Q: The target is an HPt domain-containing protein from Bacteroidota, and the binder is a nanobody, numbered sequentially along its chain.

Target sequence: MYLFRRNIDHTYLDEVYGGERDIITMMMGVFLSDSVPSWESVATSLANNDYVTAGQVVHRIKPSFTMIGLQDFHEPVQALEHALKHGAAKSVVQDLHKLIDEELALIIPQIEAYLSEES

Starting nanobody: EVQLVESGGGVVQPGGSLRLSCAASGFPLKFRSLYWYRQAAGIERELIASIDTGGSISYVDSVKGRFTISRDNSENTMYLQMNSLRAEDTGLYYCAAGFRVRPLGGRILLDYWGQGTLVTVSS

The predicted pose of the binder on its target:
């Protein structure tokens, strides 16, 4: 069972990046412009039964979640990557993908709100 | 394969109503903010309505109270209900999907555009 706090860990981000809001903003922007479209391509690869491509994409974007304070995604994304790499049952892969996809949909509005704030 | 397609444009008398639709294929709308733009002849394309991923809505003053934007993520479609139409509402209406990004001067990062649907308000 994976636990999601369903918020961005702003305290963590401030401590890790030393209060450098410009850096945090840049990384969140890159997450939206690169990681989100990459994540969407995973669904396409899964629909085509292309676990190799899906796994490569998940591997590449995995660190981007923790870089923007979404630490609760690390374990389930890593589990999805592992399941794809080792040819787990389709239902296991689909359940992990659905979980991550639904939680990401809840988080994106918070990323947009952060990026829309006046400093 | 990946596209936004507008529909629902047409010819209407002043005071009339139209409902525009914007359907996405090849990607889910749920991860994006959505926008309606319009372009009259000889004028720059103008943002007129937006709805973000959290459901927050904004309008330009010229359409506020007359137009209603909405989204249905389960149908992968966005709508614009246009009431009390005026001659100055005539133009091409485009939908767009992207993200609202503030740190670079309030820019909107747009991934996808539709081809446009024509609305003509003739008196």
């Amino acid at each position: 069972m994976y636990l999601f706090r369903r918020n961005i860990d702003h305290t963590y981000l401030d401590e890790v990046y030393g209060g450098e809001r410009d850096i945090i903003t840049m990384m969140m922007g890159v997450f939206l412009s690169d990681s989100v479209p990459s994540w969407e391509s995973v669904a396409t690869s899964l629909a085509n039964n292309d676990y190799v491509t899906a796994g490569q994409v998940v591997h590449r974007i995995k660190p981007s979640f923790t870089m923007i304070g979404l630490q609760d995604f690390h374990e389930p994304v890593q589990a999805l990557e592992h399941a794809l790499k080792h040819g787990a049952a389709k239902s296991v892969v689909q359940d992990l993908h659905k979980l991550i996809d639904e939680e990401l949909a809840l988080i994106i509005p918070q990323i947009e709100a952060y990026l829309s704030e006046e400093s | 394969e990946v596209q936004l397609v507008e529909s629902g444009g047409g010819v209407v008398q002043p005071g009339g109503s139209l409902r525009l639709s914007c359907a996405a294929s090849g990607f889910p709308l749920k991860f994006r903010s959505l926008y309606w733009y319009r372009q009259a002849a000889g004028i720059e394309r103008e943002l007129i309505a937006s709805i973000d991923t959290g459901g927050s809505i904004s309008y330009v003053d010229s359409v506020k109270g007359r137009f209603t934007i909405s989204r249905d993520n389960s149908e992968n479609t966005m709508y614009l209900q246009m009431n009390s139409l005026r001659a100055e509402d005539t133009g091409l209406y485009y939908c767009a999907a992207g993200f609202r990004v503030r740190p670079l001067g309030g820019r909107i990062l747009l991934d996808y555009w539709g081809q446009g649907t024509l609305v003509t308000v003739s008196s």

A: Every structure and every effect on binding described here is a computed prediction, not a measurement.

Q: What happens with lysine in place of Arg32, in the binder's CDR1?

A: The swap is predicted to be harmless but brings no gain, so the parent sequence stays as it is. Arg32 forms a salt bridge with the target's Glu40, and lysine forms one too. Either positive side chain appears to serve.

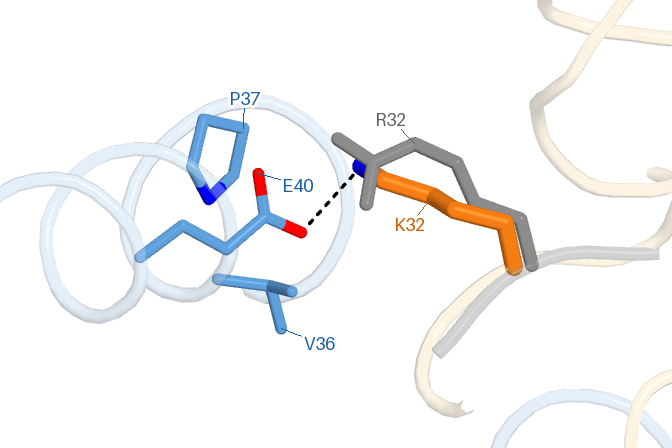
Lysine (orange) in place of the binder's Arg32 (gray), with target residues Val36, Pro37 and Glu40 in blue. Here and below, any dashes link polar atoms that lie close in one sampled model; the text follows the consensus of the predictions, so the two can differ.

Q: And glutamate in place of Arg102, in CDR3?

A: Predicted affinity is lower. Arg102 lies against the target's Leu115 and Ser116, and its backbone hydrogen-bonds to that of Leu115. The candidate cannot be placed reliably on the target, so its contacts are unknown. One possibility is that the new negative charge is repelled by the target's nearby Glu117 and Glu118.

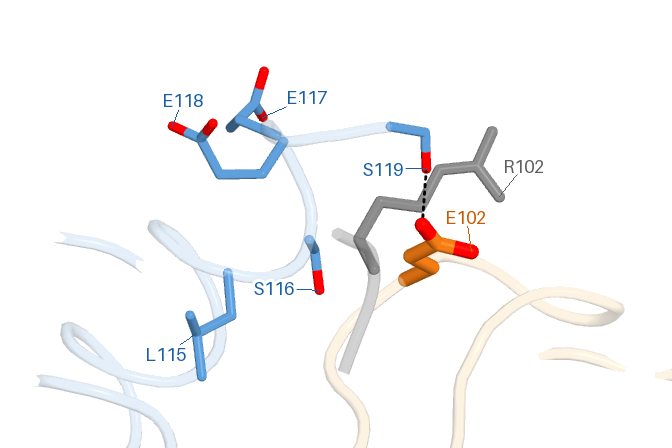
Glutamate in place of Arg102, with the target's stretch from Leu115 to Ser119.

Q: What does tryptophan in place of Phe31 do in CDR1?

A: It is predicted to weaken binding. Phe31 nestles among the target's Val36, Trp39, Glu40, Leu104, Ala105 and Ile108, a largely hydrophobic patch formed by two helical segments. Where tryptophan would sit is uncertain, but its double ring may be too large for that space.

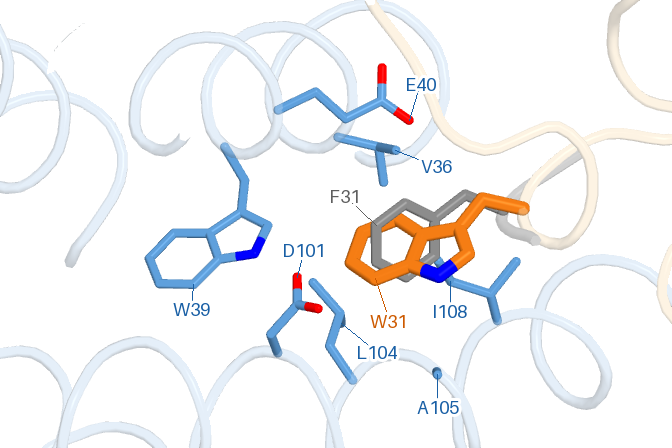
Tryptophan in place of Phe31, with target residues including Val36, Trp39, Leu104 and Ile108.

Q: How about phenylalanine in place of Thr53, in CDR2?

A: That is a predicted loss. Thr53 rests against the target's Ile108 and Pro109, and hydrogen-bonds to its Glu112 through both backbone and side chain. No dependable arrangement emerges for the candidate, though losing the hydroxyl and adding a bulky ring could both count against it.

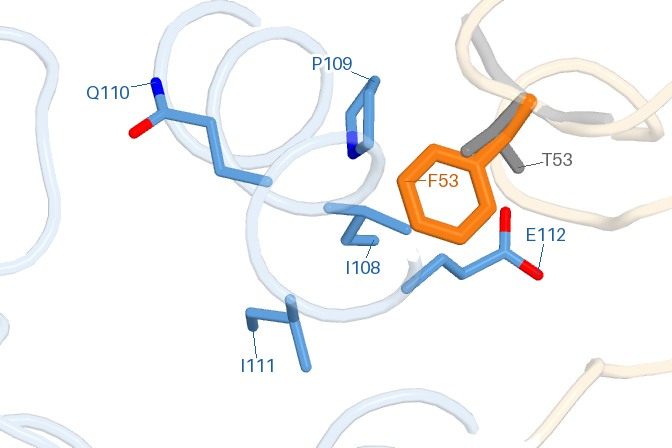
Phenylalanine in place of Thr53, overlaid on the parent's pose beside target residues Ile108 to Glu112.

Q: Back in CDR1, what about methionine in place of Phe31?

A: This is predicted to diminish binding, and the candidate's position on the target is unresolved. Methionine is hydrophobic, but it is flexible and lacks the flat ring that meets the target's Trp39, Leu104 and their neighbours. Taken with tryptophan, it suggests that this patch selects for shape as well as greasiness.

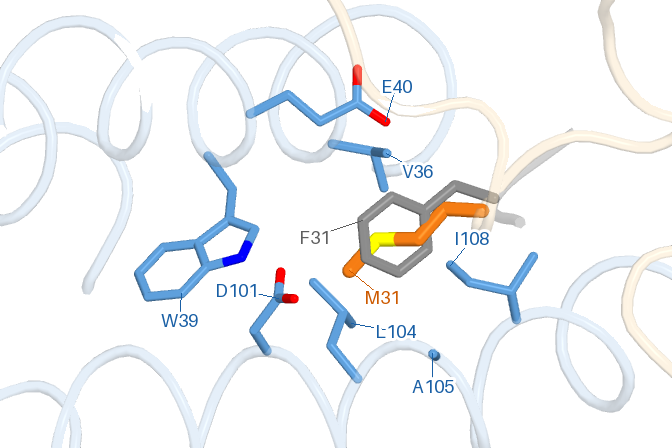
Methionine in place of Phe31, with target residues including Val36, Trp39, Leu104 and Ile108.

Q: What comes of threonine in place of Asp52, in CDR2?

A: It is predicted to boost binding, and this candidate becomes the parent sequence. Asp52 holds a negative charge close to the target's Glu112, which is also negative. Threonine is neutral and only grazes that glutamate, so the benefit probably comes from relieving repulsion.

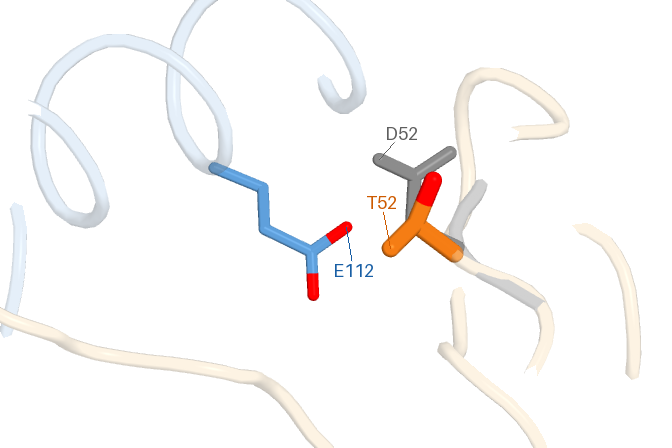
Threonine in place of Asp52, with the target's Glu112.

Q: On that parent, what about aspartate in place of Ser33, in CDR1?

A: Predicted affinity is far lower. Ser33 hydrogen-bonds to the target's Glu112. The candidate's contacts cannot be trusted, but a likely explanation is that aspartate removes a hydrogen-bond donor and sets one carboxylate against another.

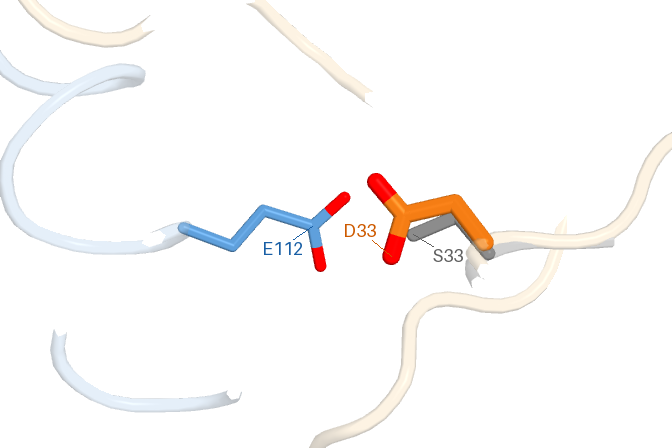
Aspartate in place of Ser33, overlaid on the parent's pose beside the target's Glu112.

Q: And glutamine in place of Thr53?

A: The swap is predicted to be very harmful. In this parent, Thr53 fits against the target's Ile108, Pro109 and Glu112, with both hydrogen bonds to Glu112 intact. Glutamine yields no clear binding geometry. It can donate hydrogen bonds, but its longer chain may carry the donor past the spot that threonine's hydroxyl reaches.

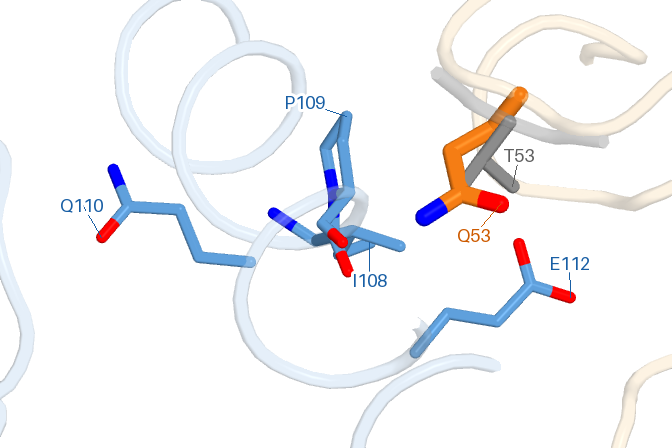
Glutamine in place of Thr53, overlaid on the parent's pose with the target's Ile108, Pro109, Gln110 and Glu112.

Q: Next door in CDR2, how does leucine in place of Gly54 fare?

A: It brings a large predicted loss. Gly54 only brushes the target's Pro109, and leucine makes fuller contact with it. However, the binder's Thr53 loses its contact with Ile108 and its backbone hydrogen bond to Glu112, while the binder's Pro103 comes away from the target's Thr25. Making room for leucine seems to shift the binder, so one added contact costs several others.

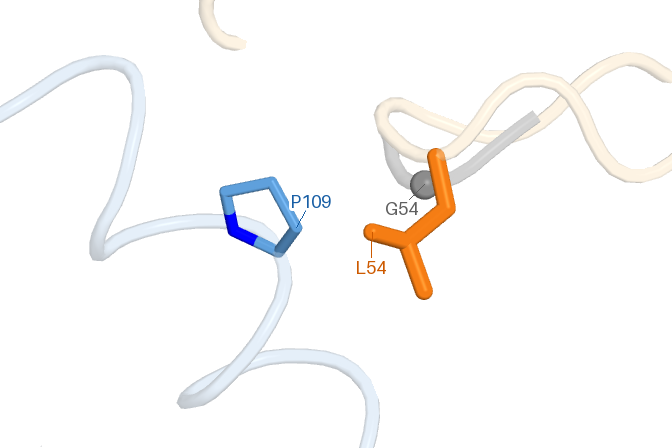
Leucine in place of Gly54, with the target's Pro109.

Q: What about asparagine in place of Gly98, in CDR3?

A: It is predicted to weaken binding sharply. Gly98 has only marginal contact with the target's Glu112, and the candidate has no reliable placement, so the contacts do not explain this result. The loop may need glycine's small size or backbone freedom.

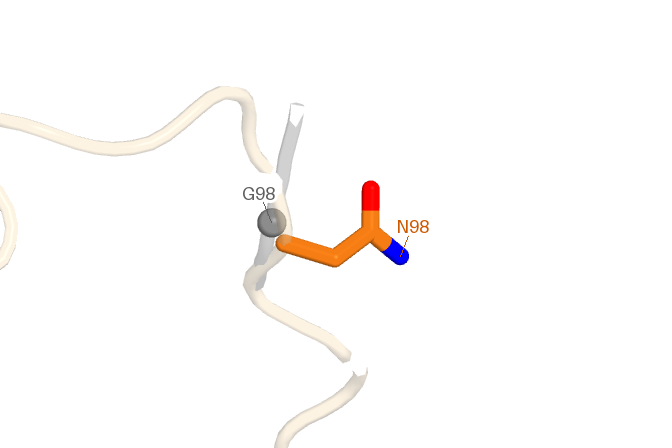
Asparagine in place of Gly98, with no target residue close enough to be drawn.

Q: And leucine in place of Thr53?

A: Predicted affinity is much lower, and how the candidate would dock is unclear. Leucine might seem suited to the target's hydrophobic Ile108 and Pro109, but it is larger than threonine and has no hydroxyl to offer Glu112. Either difference could be responsible.

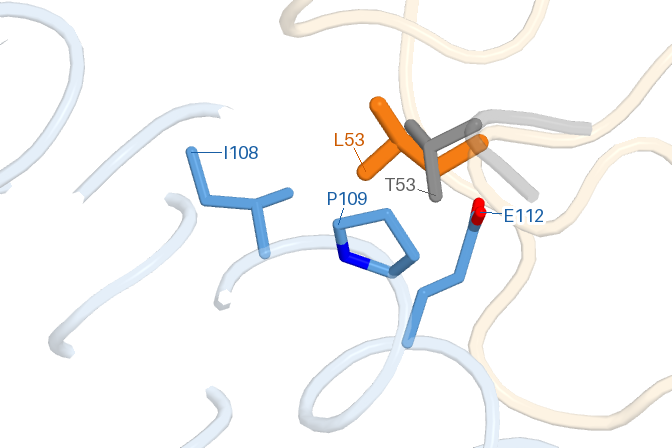
Leucine in place of Thr53, overlaid on the parent's pose with the target's Ile108, Pro109 and Glu112.

Q: What does glycine in place of Pro103 do in CDR3?

A: It is predicted to be helpful, and it joins Thr52 in the parent sequence. Pro103 leans on the target's Thr25, whereas glycine forms a hydrogen bond between its own backbone and that of the target's Leu115. Proline has a constrained backbone and no amide hydrogen, so glycine plausibly lets the loop pair with the end of that helix. The predicted gain comes even though the binder's Arg100 loses its backbone hydrogen bond to Glu112.

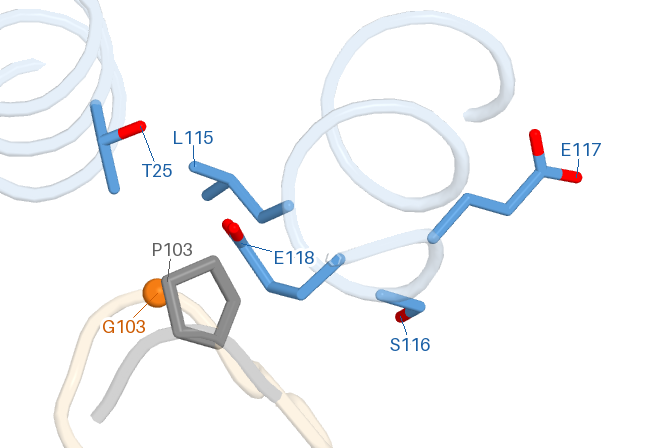
Glycine in place of Pro103, with the target's Thr25 and Leu115 to Glu118.

Q: With that parent, what about asparagine in place of Thr53?

A: It is predicted to diminish binding greatly. Thr53 still touches the target's Ile108 and Pro109 and bonds twice to Glu112, while asparagine's contacts remain uncertain. Since phenylalanine, glutamine and leucine also fare poorly, the site appears to favor threonine's compact pairing of a hydroxyl and a methyl group.

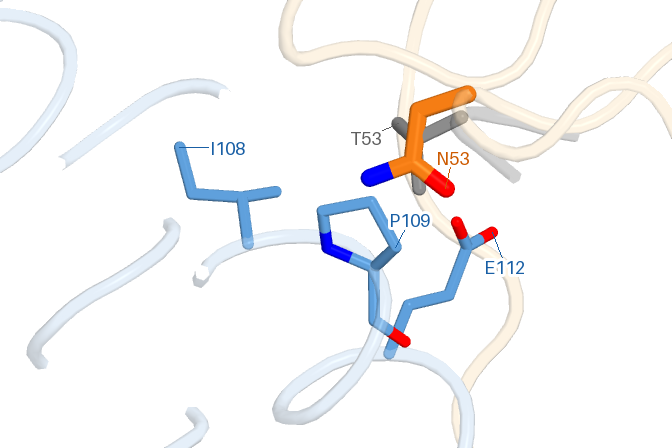
Asparagine in place of Thr53, overlaid on the parent's pose with the target's Ile108, Pro109 and Glu112.

Q: How about arginine in place of Pro28, in CDR1?

A: The result is a predicted loss. Pro28 sits against the target's Glu40. Arginine keeps that contact and adds salt bridges to the target's Glu40 and Asp101, but the binder's Arg32 loses its own bridge to Glu40, and Phe31 parts from the target's Trp39. The new arginine may be competing for a partner that is already taken.

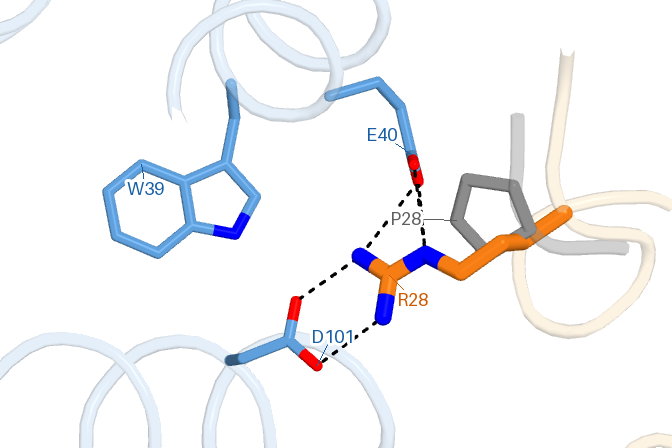
Arginine in place of Pro28, with the target's Trp39, Glu40 and Asp101.

Q: And phenylalanine in place of Pro28?

A: This swap is predicted to strengthen binding and is carried forward. Phe28 keeps the contact with the target's Glu40, adds a backbone hydrogen bond to it, and reaches the target's Ala43. An uncharged ring seems to extend the interface without disturbing the neighbouring salt bridge.

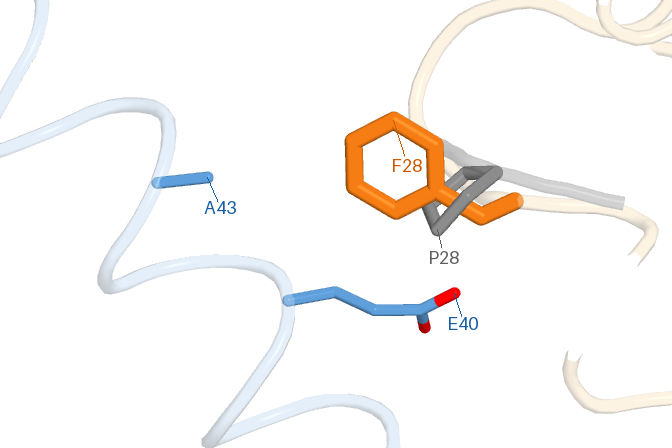
Phenylalanine in place of Pro28, with the target's Glu40 and Ala43.

Q: Which candidate ranks highest overall?

A: The one with phenylalanine in place of Pro28, threonine in place of Asp52 and glycine in place of Pro103. Its predicted affinity is far higher than the starting nanobody's, and its interface is modelled with confidence.

Final sequence: EVQLVESGGGVVQPGGSLRLSCAASGFFLKFRSLYWYRQAAGIERELIASITTGGSISYVDSVKGRFTISRDNSENTMYLQMNSLRAEDTGLYYCAAGFRVRGLGGRILLDYWGQGTLVTVSS

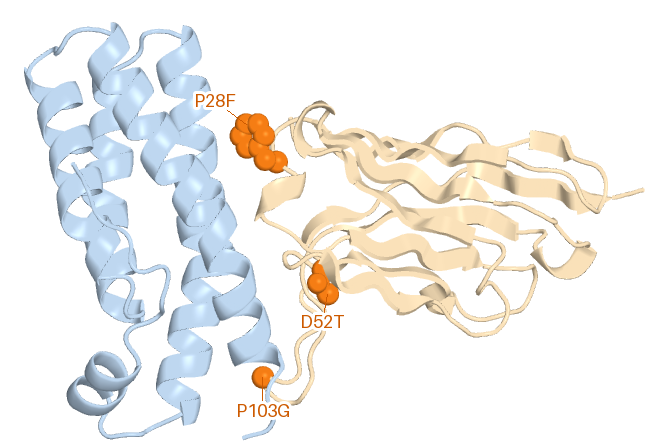
The whole final complex, with the target in pale blue, the binder in pale orange and the side chains that differ from the start as orange spheres.

Q: So what does this target want from a binder?

A: The predictions favor phenylalanine at binder position 31, filling the hydrophobic patch around the target's Trp39 and Ile108. Around the target's Glu112 they favor the small hydroxyl donors Ser33 and Thr53, with a neutral residue at 52. Positive side chains at 30 and 32 pair with the target's Asp101 and Glu40, and either lysine or arginine serves at 32. Phenylalanine is preferred at 28. In CDR3, Phe99 and Val101 supply hydrophobic contacts, while Arg102 and Gly103 bond to the backbone of the target's Leu115, and Arg102 also bridges to its Glu118.

They disfavor acidic residues at 33, 52 and 102, tryptophan or methionine at 31, and larger side chains at 53, 54 and 98. They also count against new contacts that displace existing ones, as with arginine at 28.